Target: the DUF3791 domain-containing protein from Lentisphaerota, possibly a single domain of it: MEKKTESEEKLLFTSFCIEEYKAQHGLTGEDVVKLFEKYGVTDYLMAGFDVLHTLGRKMILADIDKFIETRRRKK

Starting antibody Fv, with the heavy (H:) and light (L:) chains each numbered sequentially and target residues left unprefixed: VH: QVQLKESGPGLVQPSQTLSLTCTVSGFSLTESDVNWVRQATGRGLEWMGGVQYDGSTDYNSALKSRLTITRDTSKSQVFLKMHSLQSEDTATYYCARNDTKFWLLQNTLDAWGQGTTVTVSS VL: DIQMTQSPASLSASLGETVTIECRASEDIDDLLAWYQQKPGKSPQLLIYNTFLHGTGVPSRFSGSGSGTQYSLKINSLQSEDVASYFCQHSYTDVLTFGGGTKLELK

Predicted complex (target, then binder):
Amino acid sequence: MEKKTESEEKLLFTSFCIEEYKAQHGLTGEDVVKLFEKYGVTDYLMAGFDVLHTLGRKMILADIDKFIETRRRKK
Amino acid sequence: QVQLKESGPGLVQPSQTLSLTCTVSGFSLTESDVNWVRQATGRGLEWMGGVQYDGSTDYNSALKSRLTITRDTSKSQVFLKMHSLQSEDTATYYCARNDTKFWLLQNTLDAWGQGTTVTVSS
Amino acid sequence: DIQMTQSPASLSASLGETVTIECRASEDIDDLLAWYQQKPGKSPQLLIYNTFLHGTGVPSRFSGSGSGTQYSLKINSLQSEDVASYFCQHSYTDVLTFGGGTKLELK
């Protein structure tokens, strides 16, 4: 029962991050979803939920930017 | 509202120096890069060079020897100076902004001026 | 410098059709590719960046795709206001390079 509720909280947190990232960068929701899928951001947010959901909005969005940037640095 | 506007002479003689001004509004030159791009009739877009938010400059290697880009941040102006003009330099000259706030927009031109046409003829 | 090769150089299509414009880079540009639309007599405007992200106010009928050295712009359900020249540009280095352009006309 609580694992189902925790799973819902992780999904709500991920949806919150999508909406805030969309607003910060002037993107469409569809584009943010594609961007997060491409770089594995959704999985990162869900796996790190226990720590990440305690951060302030500004810090979460900066963390997402850094996560994506790090995945691109292989070039 | 982000705006860029090019100004300068429309007609220049061969071997003379071109001086263009890009006047910007709605953003600070210390927060964005500004680039010059030209377009000759029957040809595509050619990046000429730009000045970054920190004042550093980059140039197209083909133009570097005769091109200087500078800025005055207090007047919100970017300048292009290019000497030794030839007929091949006849083009519409644009200034365009690269927004530095979103790293995925890096090196893209998200706002453009209306352009100014420069004709080089004797 | 990275060379950008764009094809076709021109194309004609009817209203409602889907068209595709291709762009090839001389080396891997890691999805750092932009598309610009230039309507007749107007300045270029940013259409797509990072292969698939839409510029502000760009309709969803425009979509970008590709990876590595091969990229495409797709226009679904062509409308009369889409008559324009289209340019690709890599954003991979500080030396910007454009494709040669594609002139799109209505039949």

All structures and outcomes here are model predictions, and none comes from an experiment.

## Round 1: H:104

H:L104->P, in CDR-H3, is computed to be unfavorable. The leucine packs against L35, whereas proline keeps no steady contact with the target. H:W103 trades E69 for Y39, and L:N50 loses its hydrogen bond to R72. Proline has a short reach and constrains the backbone, which probably disturbs the surrounding loop. The starting design remains the template.

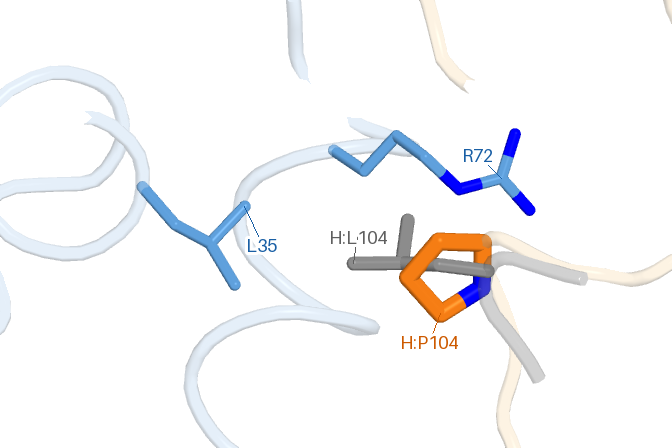
H:L104->P is shown with the old side chain in gray, the new one in orange, and target residues L35 and R72 in blue. Here and below, any dashes link polar atoms that lie close in one sampled model; a bond that most other predictions lack is treated as absent in the text.

## Round 2: H:103 and H:107

H:W103->V and H:N107->Y, both in CDR-H3, together give what is expected to be a stronger binder. Tryptophan lies across I68, E69 and R72, while valine keeps only E69. At H:107, asparagine has no steady contact and tyrosine just grazes K74. A smaller residue at H:103 may let the loop settle better, but neither change can be credited alone. Both enter the template.

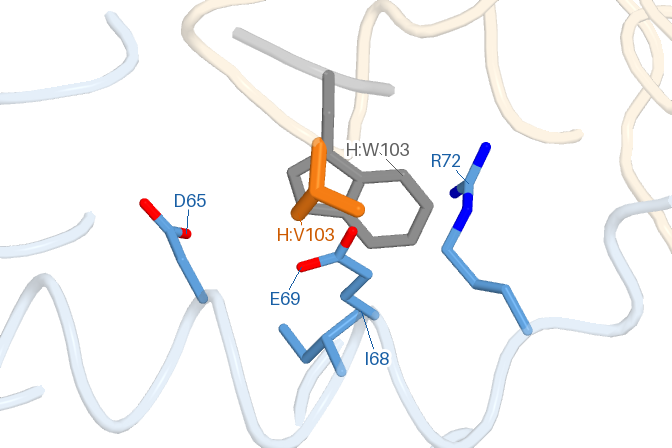
H:W103->V is shown with target residues D65, I68, E69 and R72.

## Round 3: L:52

L:F52->L, in CDR-L2, is computed to be highly unfavorable. Phenylalanine rests on K34, L35 and K38, and with leucine the model finds no reliable placement for the antibody. A broad, flat ring can cover both L35 and the hydrocarbon stems of the lysines, so hydrophobicity alone seems insufficient here. L:F52 stays.

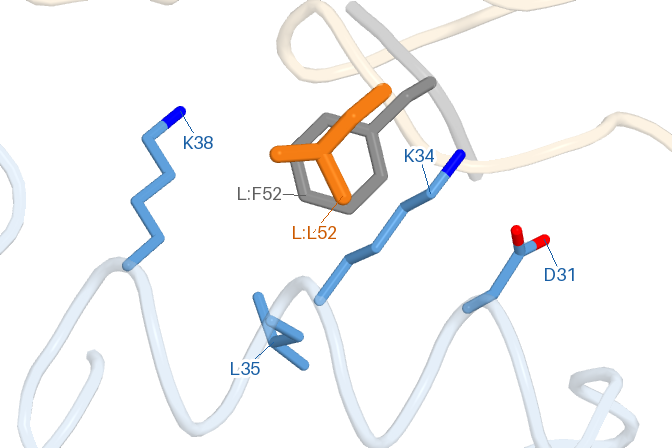
L:F52->L is shown with target residues D31, K34, L35 and K38.

## Round 4: H:102

With H:F102->L, the design is expected to be a stronger binder. In the template, this CDR-H3 phenylalanine lies against Q24 and H25, while leucine only brushes H25. Reduced contact does not itself explain a gain, though the ring may be awkward to accommodate. The leucine is carried forward.

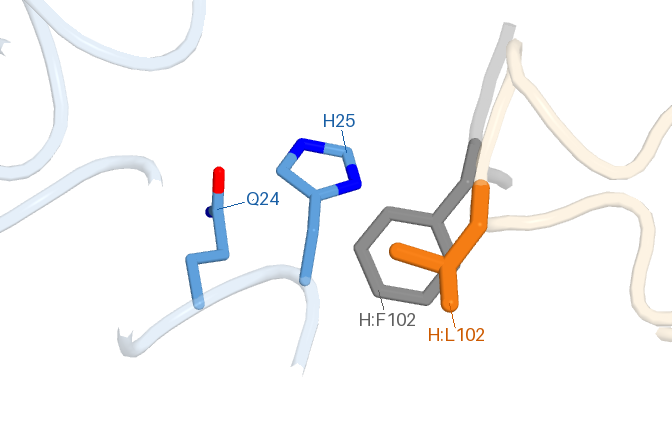
H:F102->L is shown with target residues Q24 and H25.

## Round 5: L:32 and L:49

Pairing L:L32->G in CDR-L1 with L:Y49->K in the framework is computed to be unfavorable. Leucine packs on K74 and tyrosine on L27. Their replacements make only glancing contacts, glycine with R72 and lysine with H25 and L27.

CDR-H3 also rearranges. H:V103 loses D65 and its backbone hydrogen bond to R72, H:L104 moves from Y21 toward I68 and R72, and H:L102 picks up D65. Either change could be responsible, since both give up nonpolar surface, and neither is kept.

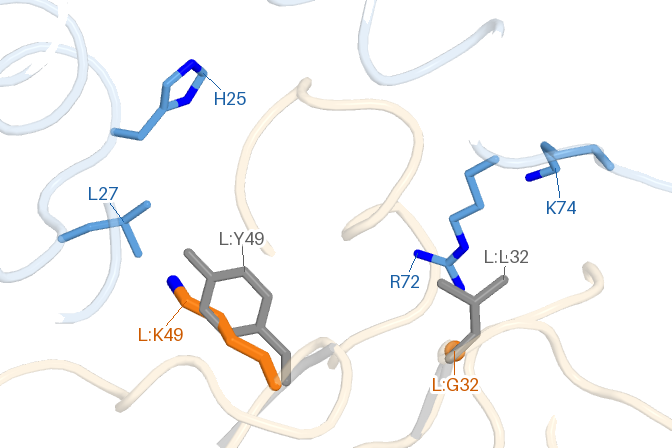
L:L32->G and L:Y49->K are shown with target residues H25, L27, R72 and K74.

## Round 6: H:101

H:K101->S, in CDR-H3, is computed to be favorable. Neither side chain contacts the target steadily, but other residues regroup around R73. H:Q106 forms a hydrogen bond to it, and H:Y107 and L:L32 pack against it, while H:Q106 and L:Y92 leave K74. The benefit is presumably indirect, through loop shape or the removal of a positive charge from a loop that binds the target's basic tail. Serine joins the template.

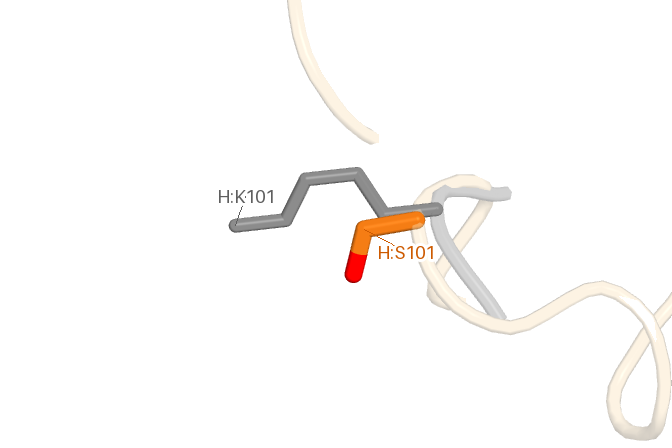
H:K101->S is shown, with no target residue close enough to draw.

## Round 7: L:31 and L:92

Combining L:D31->Y in CDR-L1 with L:Y92->F in CDR-L3 is expected to yield a much weaker binder. In the template, L:D31 forms a salt bridge with K38, and L:Y92 packs on R73 and hydrogen-bonds to it through its own backbone. The variant has no dependable predicted pose. Losing the salt bridge is a plausible cause, because phenylalanine preserves the ring and backbone at L:92, but the pair does not establish that. Both changes are dropped.

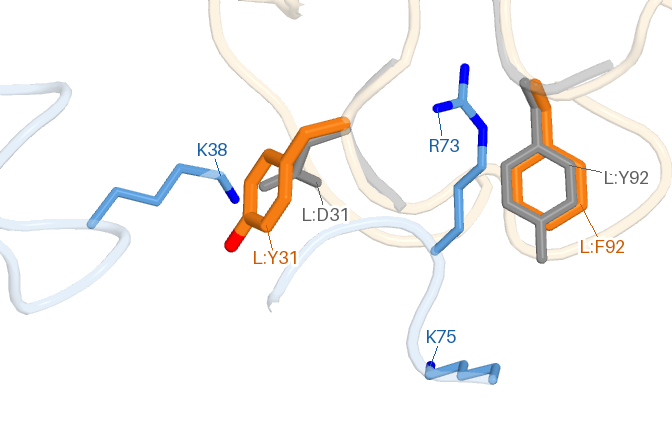
L:D31->Y and L:Y92->F are shown with target residues K38, R73 and K75, with the variant laid onto the template's pose.

## Round 8: H:104

H:L104->M is computed to be unfavorable. Leucine now sits among Y21, H25 and L35. Methionine keeps the latter two but exchanges Y21 for I68, while H:L102 gains Q24 and L:D30 packs on R72. This largely nonpolar patch seems to suit the compact, branched leucine better than a longer, flexible chain, and the template keeps it.

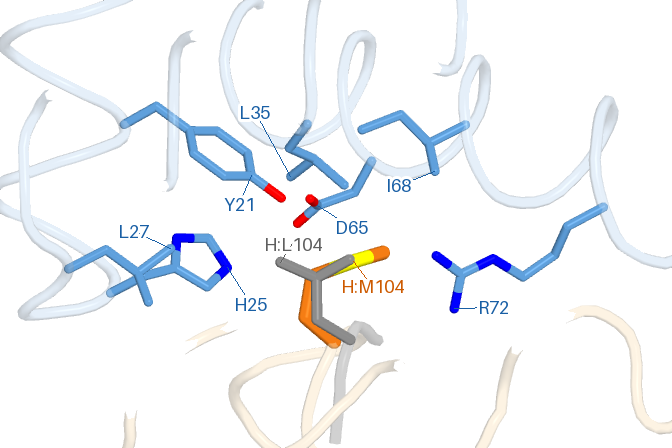
H:L104->M is shown with target residues Y21, H25, L27, L35, D65, I68 and R72.

## Round 9: L:53

The CDR-L2 change L:L53->I is expected to make a much weaker binder. Leucine contacts L27 and D31, whereas isoleucine contacts L27 and L35. Nearby, L:Y49 loses L27, and farther away L:D30 and L:L32 both let go of R73. The two side chains are the same size, so branching closer to the backbone probably alters how the light chain sits. L:L53 is retained.

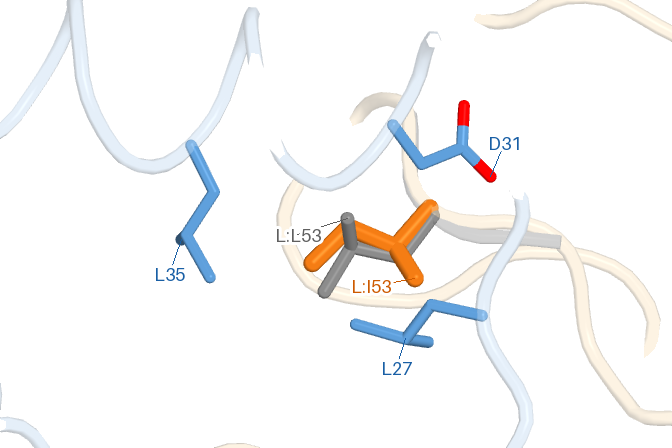
L:L53->I is shown with target residues L27, D31 and L35.

## Round 10: L:49

L:Y49->W is computed to be unfavorable. Both rings pack on L27, but CDR-H3 shifts much as it does in round 5. H:V103 loses D65 and its bond to R72, and H:L104 leaves Y21 for I68 and R72. The recurrence suggests that tyrosine at this framework position helps hold the heavy-chain loop in place, in a way neither lysine nor tryptophan reproduces. The template is unchanged.

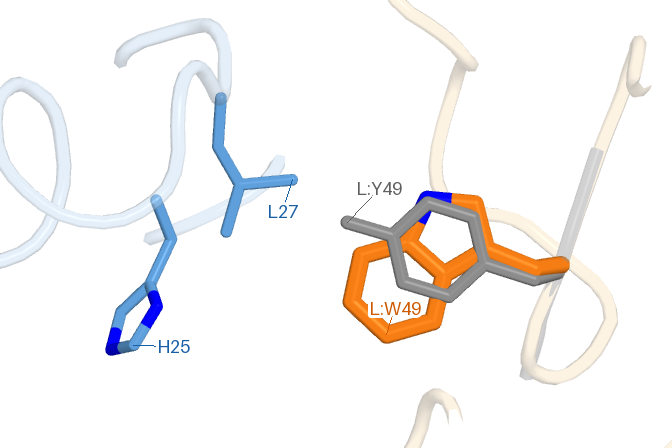
L:Y49->W is shown with target residues H25 and L27.

## Round 11: L:55

L:G55->K, in CDR-L2, produces what is expected to be a stronger binder. Neither residue has a lasting target contact, but the adjacent L:T56 gains a hydrogen bond to the backbone of G26. Replacing glycine may restrict the loop in a useful position, and no direct role for the lysine's charge is apparent. The change is adopted.

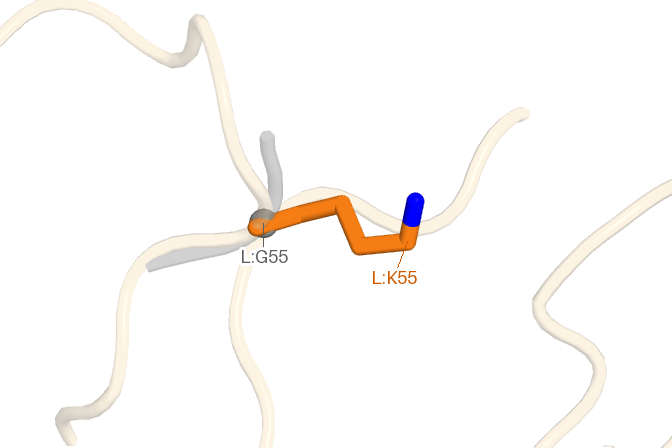
L:G55->K is shown, with no target residue near enough to appear.

## Round 12: H:104 and L:91

H:L104->Q together with L:S91->D in CDR-L3 is computed to be very unfavorable. Glutamine gives up the leucine's packing on Y21, H25 and L35, and aspartate loses the serine's backbone hydrogen bond to R73. Neither finds a steady new partner.

H:Q106 and H:Y107 also lose their bond and packing with R73. The backbone bond to R72 passes from H:V103 to H:L105, and L:L32 packs on R72. A polar amide seems ill suited to the H:104 patch, but its share of the loss is unknown. Neither change is carried forward.

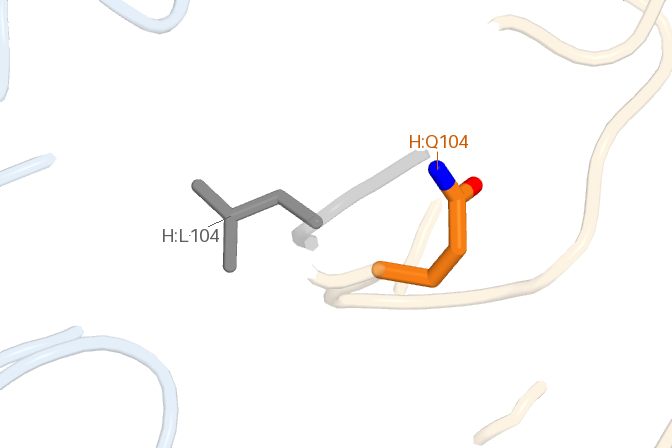
H:L104->Q is shown with the old binder laid onto the new pose and no target residue close enough to draw.

## Round 13: L:30 and L:52

A design with L:D30->N in CDR-L1 and L:F52->D is expected to be a far weaker binder. L:D30 hydrogen-bonds to the backbone of R73, while asparagine bonds instead to the backbone of R72 and, through its own backbone, to K38. At L:52, aspartate loses all the ring's packing and forms no steady salt bridge with either lysine.

H:L104 loses Y21 and bonds to R72, H:Q106 turns from R73 to E69, and L:L53 loses L35. The result fits a need for the ring at L:52, although L:N30 may contribute. The template stands.

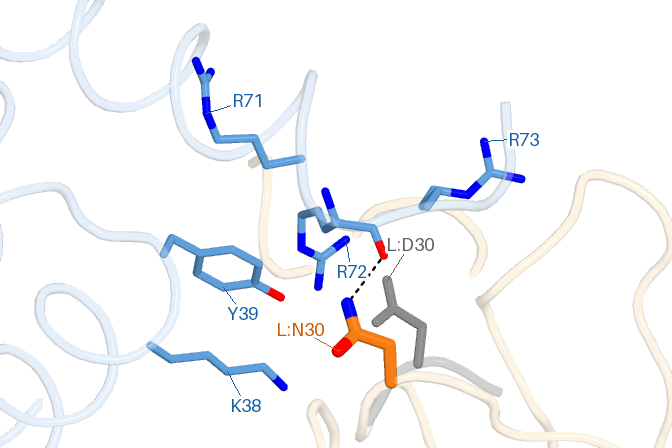
L:D30->N is shown with target residues K38, Y39, R71, R72 and R73.

## Round 14: L:52 and L:92

L:F52->V with L:Y92->L is computed to be strongly unfavorable. The pair removes one ring from K34, L35 and K38 and another from R73, and no credible pose emerges. Given round 3, the small aliphatic residue at L:52 could account for this, so little can be concluded about L:92. Both aromatics remain in the template.

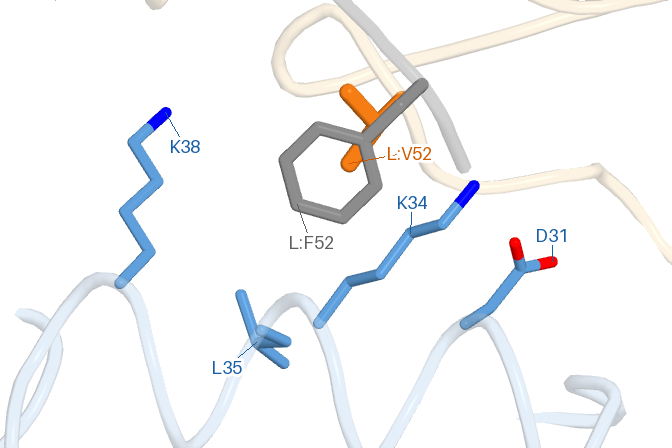
L:F52->V is shown with target residues D31, K34, L35 and K38.

## Round 15: L:91

On its own, L:S91->D is expected to give a much weaker binder. Its backbone hydrogen bond moves from R73 to K74, and the whole pose shifts. L:D28 gains a salt bridge with R73, L:D30 packs on R73, and H:L105 reaches L35. Meanwhile, H:V103 loses E69 and its bond to R72, and H:L104 loses Y21.

An acid might seem suited to the basic tail, but here its size or charge appears to disrupt the fit. This change may also explain the loss in round 12. Serine stays.

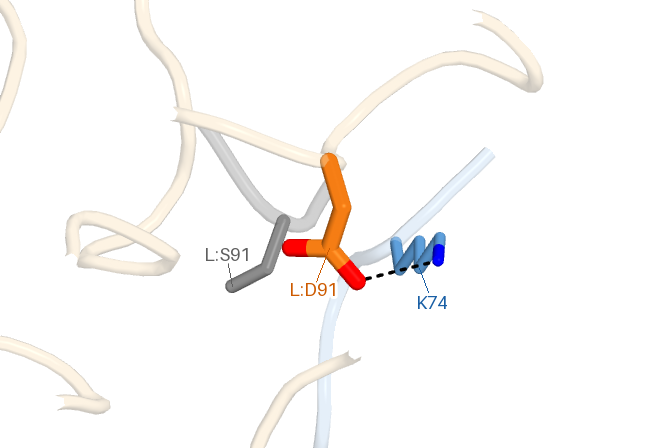
L:S91->D is shown with target residue K74.

## Round 16: H:106

H:Q106->W, in CDR-H3, is computed to be very unfavorable. Glutamine both packs on R73 and hydrogen-bonds to it. Tryptophan packs on E69 instead and bonds to R73 through its backbone. L:Y92 loses its own bond to R73, while H:L102 gains H25 and L:L32 gains R72. The bulky ring probably crowds a site that suits a slender polar side chain, and it is not kept.

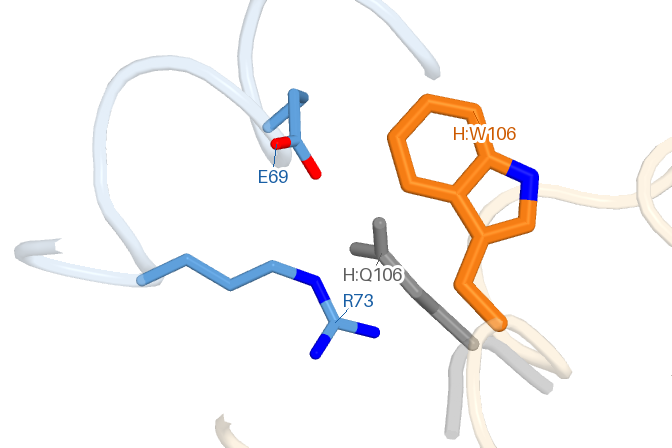
H:Q106->W is shown with target residues E69 and R73.

## Round 17: H:104

With H:L104->Y, the antibody is expected to be a far weaker binder. Tyrosine keeps the leucine's contacts with Y21, H25 and L35, adds I68 and R72, and hydrogen-bonds to Y21. However, H:V103 loses D65, and H:Q106 and L:D30 lose their bonds to R73. The larger ring seems to gain its local contacts at the expense of the surrounding interface. Leucine remains.

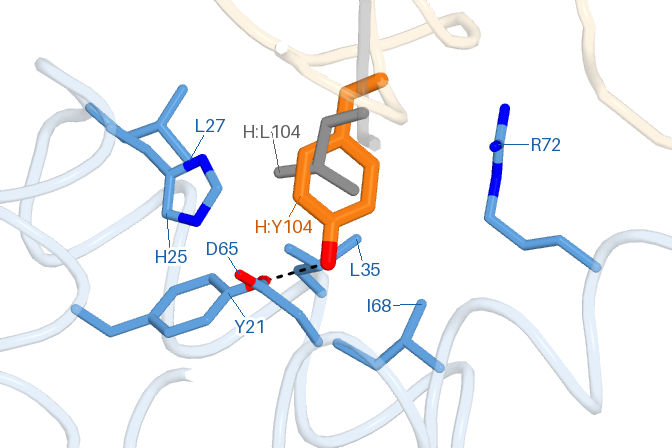
H:L104->Y is shown with target residues Y21, H25, L27, L35, D65, I68 and R72.

## Round 18: L:56

L:T56->Y, in CDR-L2, is computed to be roughly neutral. Threonine's hydrogen bond to the G26 backbone gives way to packing on the same residue, and L:Y92 gains a bond to the backbone of K74. These exchanges may offset each other, and the template keeps threonine.

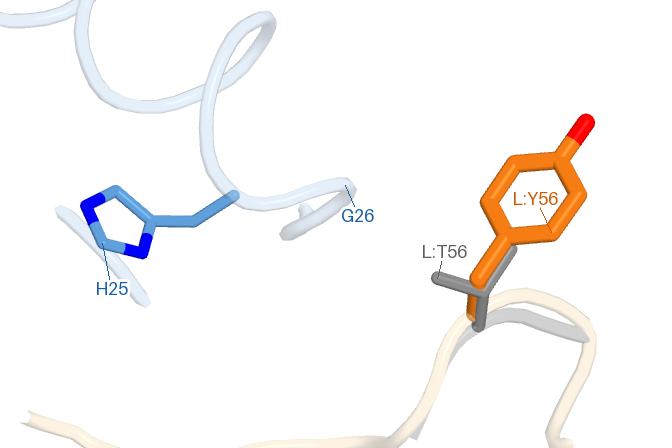
L:T56->Y is shown with target residues H25 and G26.

## The resulting design

The best design is the template from round 11, which carries H:K101->S, H:F102->L, H:W103->V, H:N107->Y and L:G55->K. It is expected to be a much stronger binder than the starting antibody, and its interface is predicted with confidence.

Final sequence: VH: QVQLKESGPGLVQPSQTLSLTCTVSGFSLTESDVNWVRQATGRGLEWMGGVQYDGSTDYNSALKSRLTITRDTSKSQVFLKMHSLQSEDTATYYCARNDTSLVLLQYTLDAWGQGTTVTVSS VL: DIQMTQSPASLSASLGETVTIECRASEDIDDLLAWYQQKPGKSPQLLIYNTFLHKTGVPSRFSGSGSGTQYSLKINSLQSEDVASYFCQHSYTDVLTFGGGTKLELK

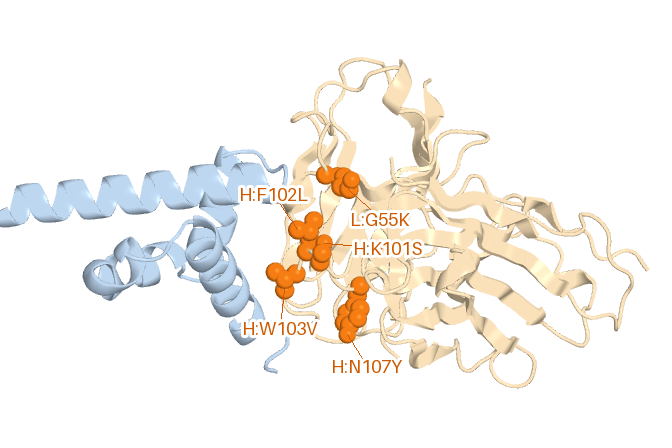
The whole final complex is shown with the target in pale blue, the binder in pale orange, and the side chains that differ from the start as orange spheres.

## What the target wants

On the target's nonpolar surface, the predictions favor closely fitted shapes. They favor phenylalanine at L:52 over K34, L35 and K38, leucine at H:104 among Y21, H25 and L35, and L:L53 and L:Y49 against L27. Polar contacts border this patch: L:D31 pairs with K38, and L:H54 hydrogen-bonds to the target's D31.

At the basic tail, they favor hydrogen bonds backed by packing. R72 is held by L:N50 and the backbone of H:V103. R73 is engaged by H:Q106, L:D30 and the backbones of L:S91 and L:Y92, with H:Y107, L:L32 and L:Y92 packed around it. Smaller side chains at H:101 and H:102 are preferred, as is the H:V103 and H:Y107 pair. Lysine at L:55 appears to help indirectly, and L:56 accepts threonine or tyrosine.

The predictions disfavor removing the L:52 ring, placing an acid at L:91, adding bulk at H:104, H:106 or L:49, and even near-equivalent swaps for the leucines at H:104 and L:53. Extra contacts at one position are not favored when they displace the packing on Y21 or the hydrogen bonds to R72 and R73.